# Varying an antibody against the ribosome assembly protein YhbY

The target is the bacterial RNA-binding protein YhbY: MAMTALTGKQRRYLRGLGNELTPVVMIGRNGLSGTVLRTLADAFNNAELVKVKLQDGFDGVRYDVAEELAQNVSAQLVHVLGKTILLYRRHLEKPKIILP

The starting antibody Fv, with heavy (H:) and light (L:) chains each numbered sequentially: VH: QVQLVQSGAEVKKPGASVKVSCKGSGYTFTDYNMHWVRQAPGQRLEWIGEISPNLGITYYNQKFKGRVTLTVDISASTAYMELSSLRSEDTAVYYCARDDFDESSNYYLDVWGQGTLVTVSS VL: DVVMTQSPLSLPVTPGEPASISCRSSQSLLLRSGKILLNWYLQKPGQSPQLLIYGASNRFSGVPDRFSGSGSGTDFTLKISRVEAEDVGVYYCMQDLSLPDTFGQGTKVEIK

All structures and binding effects here are computed predictions, with no experimental measurements behind them.

## Trial 1

In silico, H:Phe101Tyr with L:Leu99Ile should sharply lower affinity. In the starting design, our first parent, H:Phe101 rests against Arg15 and His79 (target residues carry no prefix), and L:Leu99 against Arg62 and Gly82. Both mutations are chemically modest, yet the variant cannot be placed reliably on the target, so its contacts offer no explanation. Neither is kept.

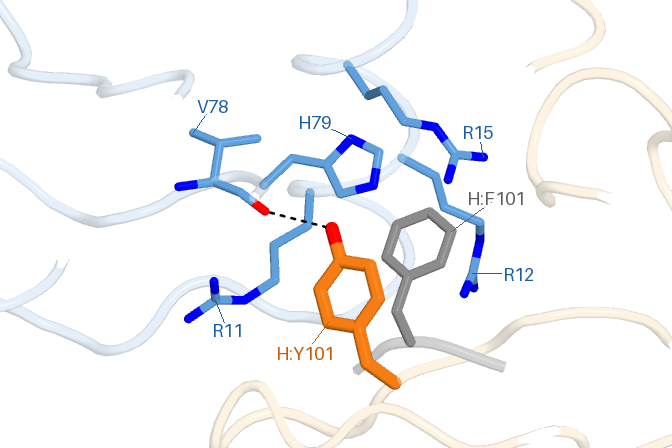
H:Phe101Tyr, with the old side chain gray, the new one orange and target residues, including Arg15 and His79, blue. Dashes in these pictures mark polar contacts in a single prediction; the discussion ignores those that don't recur across predictions.

## Trial 2

Next come H:Asn54Gly, H:Ile57Val and H:Ser105Leu. This binder is predicted to bind much more strongly than the parent. H:Asn54 only grazes the target, whereas glycine makes a backbone hydrogen bond to Asn19, perhaps because it lets the loop bend more freely. H:Val57 keeps isoleucine's contacts with Leu81 and Thr84, and H:Leu105 just reaches Arg11, where serine had no lasting partner. All three carry forward into the new parent.

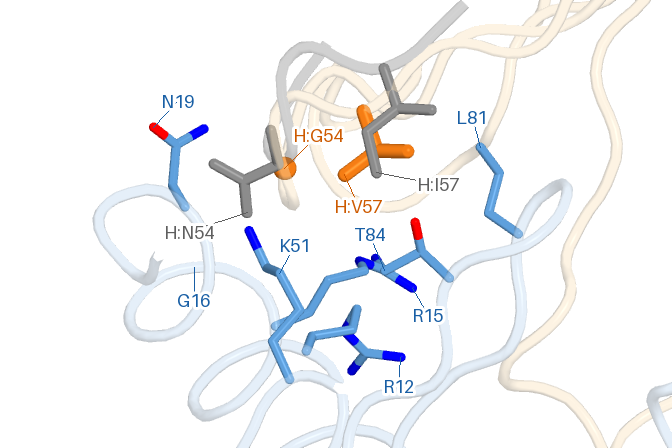
H:Ile57Val and H:Asn54Gly with target residues including Asn19, Leu81 and Thr84.

## Trial 3

In simulations of the complex, the variant with H:Phe101Asp and L:Arg32Ser is predicted to bind less favorably than the parent. H:Asp101 gives up the ring's contact with Val80 but gains a salt bridge to Arg15 and a hydrogen bond to His79. L:Ser32 hydrogen-bonds to Asp64 but lacks arginine's salt bridge to Glu68, and the H:Asp31 bridge to Arg12 also disappears. These losses may outweigh the gains, and the parent stays.

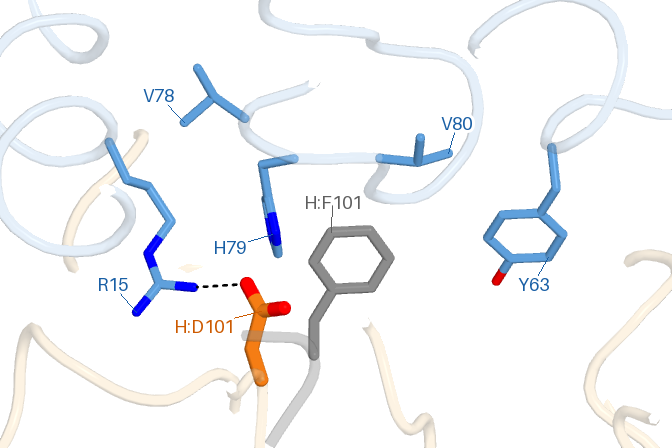
H:Phe101Asp with target residues including Arg15, His79 and Val80.

## Trial 4

By computation, H:Leu55Ala, H:Phe101His and L:Leu99Val together should greatly reduce affinity. In the parent, H:Leu55 lies against Arg15, Gly18 and His79, H:Phe101 against His79 and Val80, and L:Leu99 against Arg62, Gly82 and Lys83. Each replacement offers less nonpolar surface, but without a trustworthy model of the complex that explanation is a guess. None is kept.

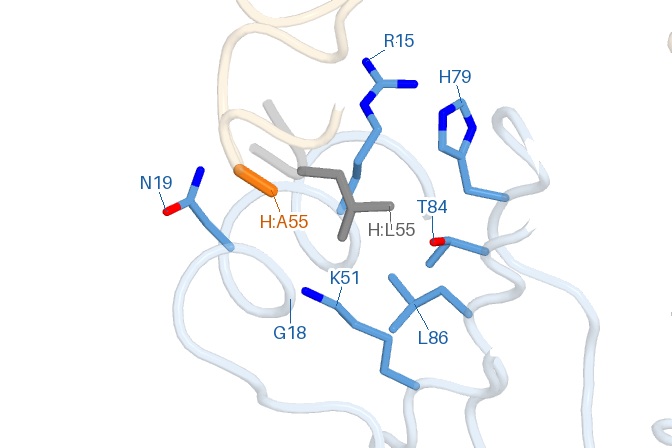
H:Leu55Ala, laid onto the parent's pose, near target Arg15, Gly18 and His79.

## Trial 5

This trial combines H:Gly54Asp, H:Phe101Val and L:Leu31Ile. Predicted binding is far weaker than the parent's. H:Asp54 trades the backbone hydrogen bond to Asn19 for packing there and a salt bridge to Lys51. H:Val101 still touches His79, and L:Ile31 still touches Tyr63. Elsewhere, H:Glu50 lets go of Leu81 and Gly82, and H:Asp31 loses its Arg12 bridge, suggesting a wider shift that the new charge pair cannot repay. The parent stands.

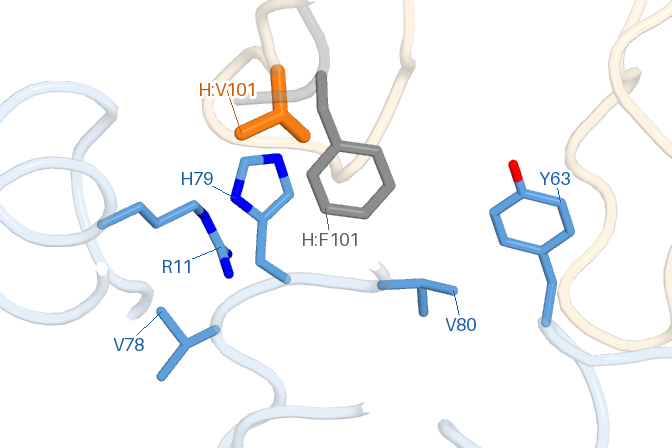
H:Phe101Val with target residues including Arg11, His79 and Val80.

## Trial 6

Modelled with the target, the H:Leu55Ala, L:Asp96Phe and L:Leu99Phe variant is expected to bind less favorably than the parent. H:Ala55 touches only Asn19. L:Phe96 leans on Tyr63 but forfeits aspartate's salt bridge and backbone hydrogen bond to Arg62, while L:Phe99 keeps Arg62 and loses Gly82 and Lys83. Aromatic bulk seems not to compensate for the lost contacts, and the set is dropped.

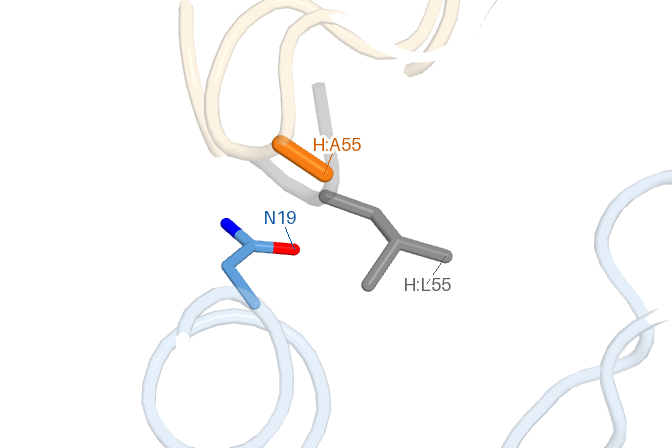
H:Leu55Ala beside target Asn19, with the parent laid onto the new pose.

## Trial 7

In silico, H:Asn33Asp with L:Leu97Met should raise affinity. Both positions keep their contacts: H:Asp33 hydrogen-bonds to His79 and touches Leu81, while L:Met97 touches Val61 and bonds to Arg62 through its backbone. The H:Pro53 backbone gains a hydrogen bond to Asn19. An added negative charge may suit the nearby Arg15, though the contacts do not single out either mutation. Both join the parent.

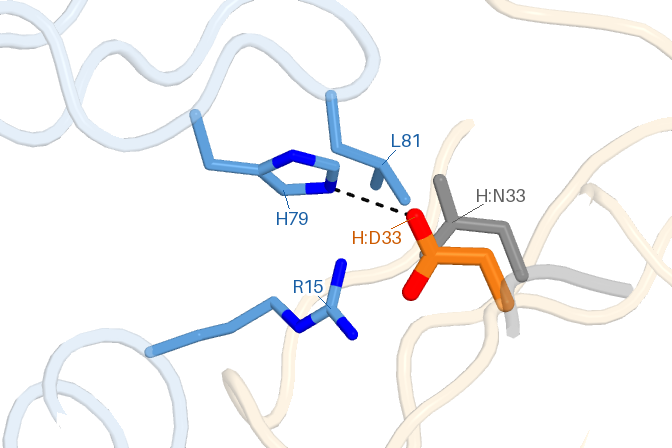
H:Asn33Asp with target Arg15, His79 and Leu81.

## Trial 8

Here the mutations are H:Ile51Arg, H:Phe101Asp and L:Leu37Arg. This binder is expected to bind more strongly than the parent, and replaces it. The contacts explain little. H:Arg51 skims Leu81 and L:Arg37 sits against Tyr63, like their predecessors, while H:Asp101 loses the ring's contacts with Arg11, Val78 and His79. L:Asp96 loses its Arg62 salt bridge and now bonds to Tyr63 through its backbone. Phenylalanine at H:101 is apparently dispensable in this setting.

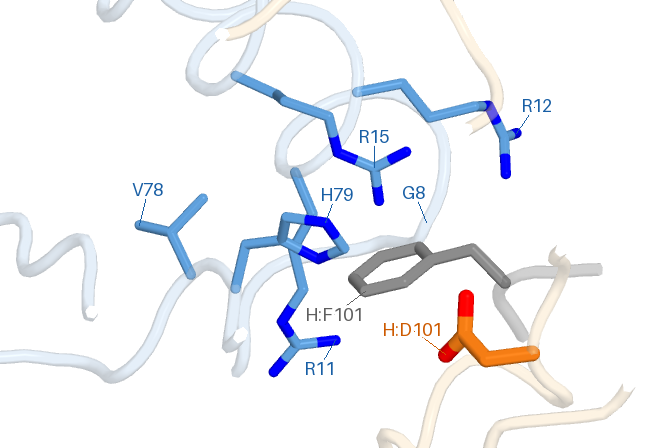
H:Phe101Asp with target residues including Arg11, Val78 and His79.

## Trial 9

In simulations, the H:Leu55Ala, H:Asp100Glu and L:Arg32Ser variant is predicted to bind far less favorably than the parent. H:Leu55 now nestles against Gly18, Lys51 and Leu86, and alanine exchanges that packing for a backbone hydrogen bond to Glu20. H:Glu100 only brushes Arg12, L:Ser32 again forfeits the Glu68 bridge, and H:Gly54 loses its bond to Asn19. Shortening two engaged side chains is a plausible cause. The parent is retained.

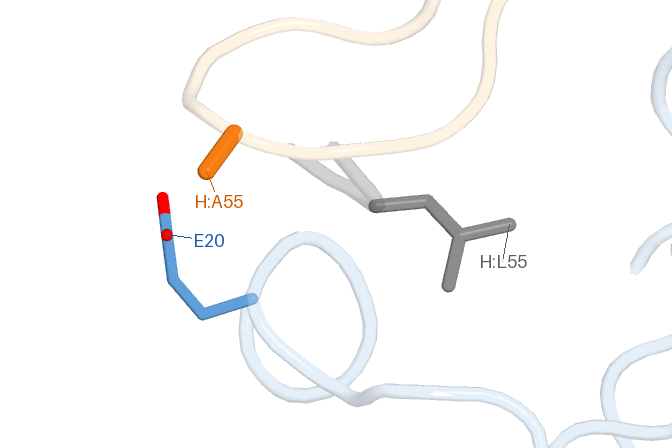
H:Leu55Ala beside target Glu20, with the parent laid onto the new pose.

## Trial 10

According to the calculations, H:Pro53Thr with L:Leu31Ile should lower affinity. L:Ile31 preserves the Tyr63 contact, but H:Thr53 loses proline's backbone hydrogen bond to Asn19, and the bond from H:Gly54 shifts to that residue's backbone. Arg12 also switches partners, from H:Asp31 to H:Asp100. Proline's rigid ring may help shape this loop, although its effect is not isolated. Neither mutation is kept.

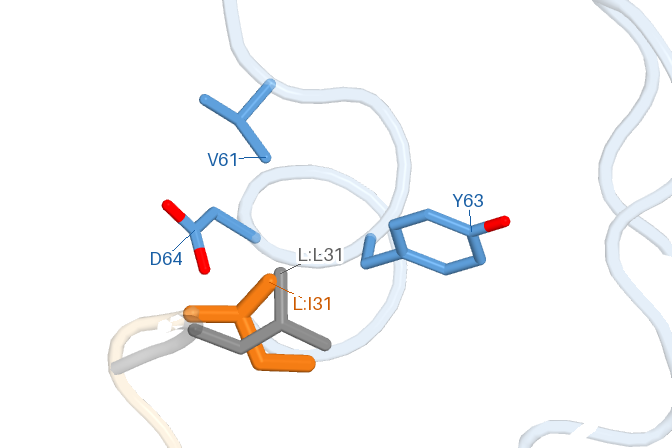
L:Leu31Ile with target Val61, Tyr63 and Asp64.

## Trial 11

Now consider H:Tyr32Ile, H:Asp33Arg and H:Tyr59Thr. This binder is predicted to bind much more weakly than the parent. H:Asp33 forms a salt bridge with Arg15 and a hydrogen bond with His79; arginine loses both, keeping only Leu81. H:Ile32 scarcely reaches Arg12, and H:Thr59 loses Lys83. Reversing the charge near Arg15 probably adds to the cost of removing two rings. The parent stays.

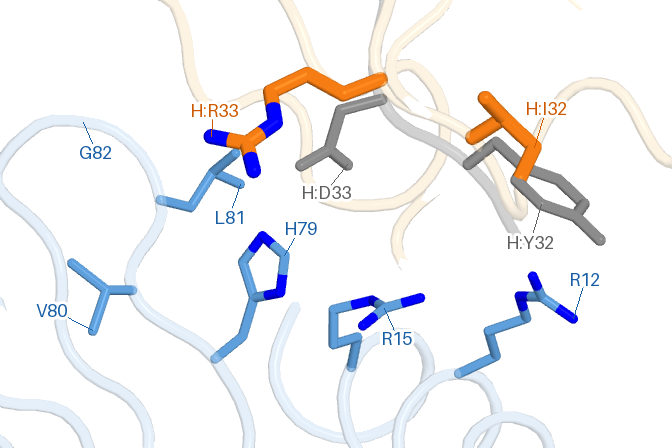
H:Asp33Arg and H:Tyr32Ile with target residues including Arg12, Arg15 and His79.

## Trial 12

In the simulated complex, the L:Arg37Val and L:Leu99Asp variant is computed to bind far less favorably than the parent. L:Val37 still meets Tyr63. L:Asp99 gains a salt bridge to Arg62 but abandons leucine's packing against Arg62, Gly82 and Lys83, and neighboring L:Asp96 and L:Met97 each lose a backbone hydrogen bond. A close nonpolar fit may matter more here than charge pairing. Both mutations are discarded.

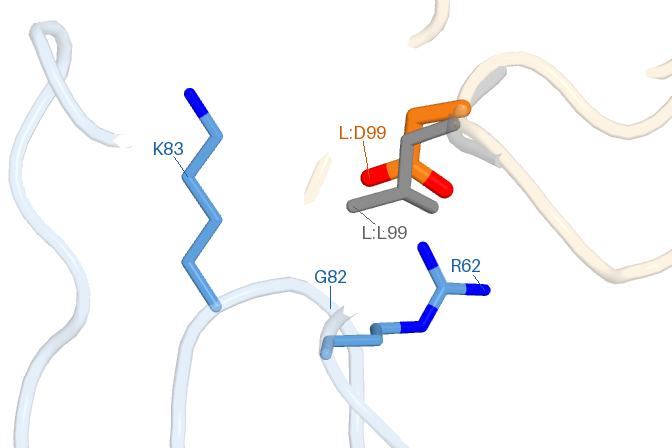
L:Leu99Asp with target Arg62, Gly82 and Lys83.

## Trial 13

In silico, H:Tyr32Asp, H:Leu55Asn and H:Tyr107Val should lower affinity. H:Tyr107 lies against Tyr63 and His79 and hydrogen-bonds to His79 and the Val80 backbone; valine, lacking both ring and hydroxyl, merely grazes Tyr63. H:Asp32 loses the packing against Arg12. H:Asn55 gains a hydrogen bond to His79 but leaves Lys51 and Leu86. Any of these losses could contribute, and the parent stands.

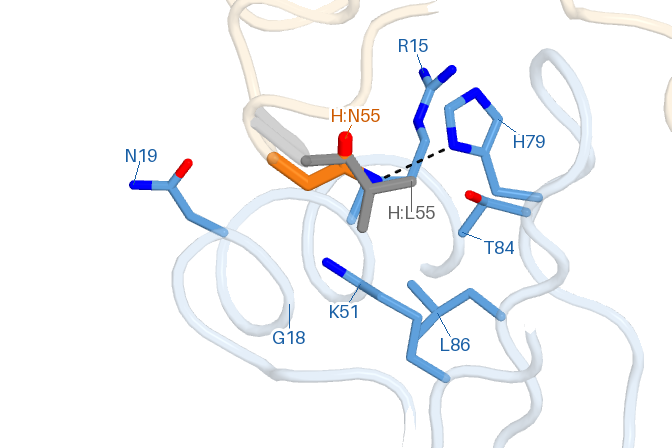
H:Leu55Asn with target residues including Lys51, His79 and Leu86.

## Trial 14

This trial pairs H:Gly54Leu with L:Ser98Asn. The binder is expected to bind more weakly than the parent. H:Leu54 presses against Asn19, but the backbone bonds to it from H:53 and H:54 vanish, and H:Leu55 slips off Lys51 and Leu86. L:Asn98 loses only a faint contact with Arg62, making the heavy-chain loop the likelier cause. Neither carries forward.

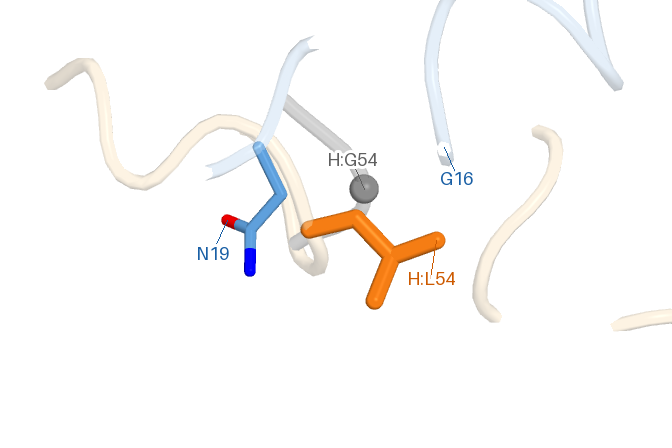
H:Gly54Leu with target Gly16 and Asn19.

## Trial 15

Simulated with the target, the H:Gly56Thr, H:Val57Thr and H:Leu105Asp variant is predicted to bind far less favorably than the parent. H:Thr56 finds no stable partner, and H:Thr57, valine-sized but polar, loses Leu81 and only skims Thr84. H:Asp105 swaps packing against Arg11 and Leu77 for a salt bridge to Arg11. H:Gly54 and H:Leu55 also lose contacts, suggesting a disturbed loop as well as reduced nonpolar contact. The parent is unchanged.

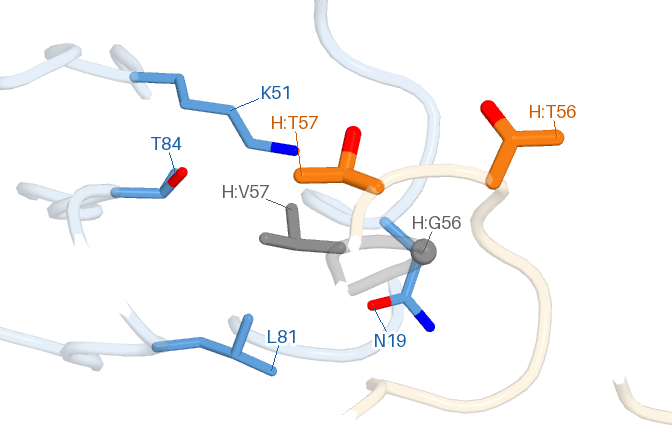
H:Val57Thr and H:Gly56Thr with target Asn19, Lys51, Leu81 and Thr84.

## Trial 16

By computation, H:Asp31Ser, H:Gly54Asn and H:Leu55Ala should reduce affinity. H:Ser31 replaces the Arg12 salt bridge with a hydrogen bond to the Arg12 backbone, while H:Asp100 and H:Asp101 take over the charge pairing. H:Asn54 loses the backbone bond to Asn19, and H:Ala55 touches Asn19 in place of Gly18, Lys51 and Leu86. The new bridges apparently cannot offset these losses, so the parent stays.

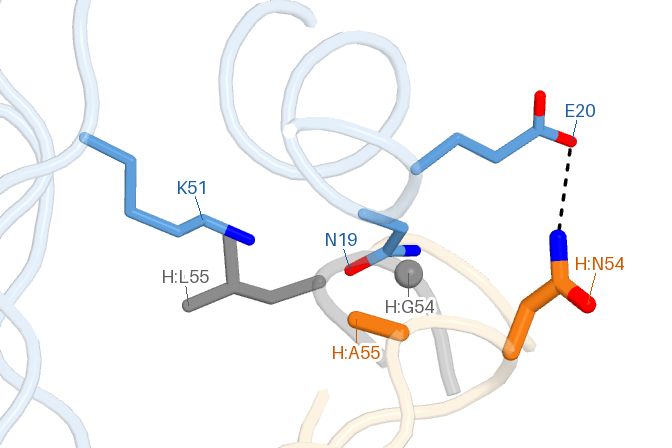
H:Leu55Ala and H:Gly54Asn with target Asn19, Glu20 and Lys51, the parent laid onto the new pose.

## The best design and what YhbY wants

The best design is that of trial 8, which also carries the mutations of trials 2 and 7 and is predicted to bind far more strongly than the start: VH: QVQLVQSGAEVKKPGASVKVSCKGSGYTFTDYDMHWVRQAPGQRLEWIGERSPGLGVTYYNQKFKGRVTLTVDISASTAYMELSSLRSEDTAVYYCARDDDDESLNYYLDVWGQGTLVTVSS VL: DVVMTQSPLSLPVTPGEPASISCRSSQSLLLRSGKIRLNWYLQKPGQSPQLLIYGASNRFSGVPDRFSGSGSGTDFTLKISRVEAEDVGVYYCMQDMSLPDTFGQGTKVEIK

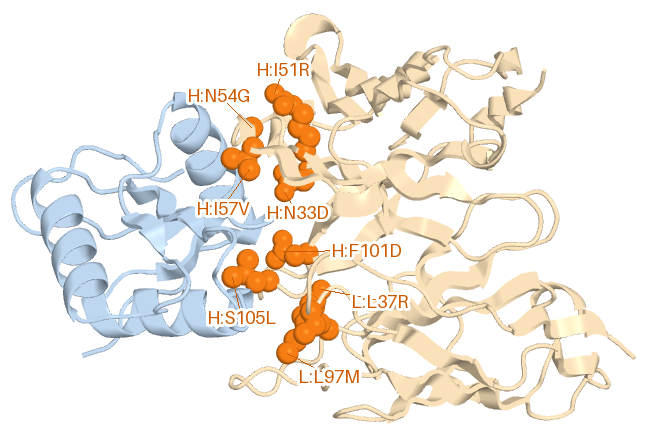
The final complex, with the target pale blue, the binder pale orange and side chains that differ from the start as orange spheres.

Because mutations always come in groups, preferences at single positions are inferences. In the second heavy-chain binding loop, the predictions favor H:Pro53 and H:Gly54, whose backbones bond to Asn19, followed by nonpolar H:Leu55 against Lys51 and Leu86, and H:Val57 against Leu81 and Thr84. They also favor tyrosines at H:32, H:59 and H:107, the last spanning Tyr63 and His79, and leucines at H:105 and L:99.

The favored charges are specific: acidic H:Asp31 and H:Asp33 face Arg12 and Arg15, and basic L:Arg32 faces Asp64 and Glu68. The predictions argue against shortening H:Leu55 or L:Arg32, adding a side chain at H:54, or making H:33 positive. They also discourage trading a well-packed leucine for an aspartate, even when it forms a new salt bridge.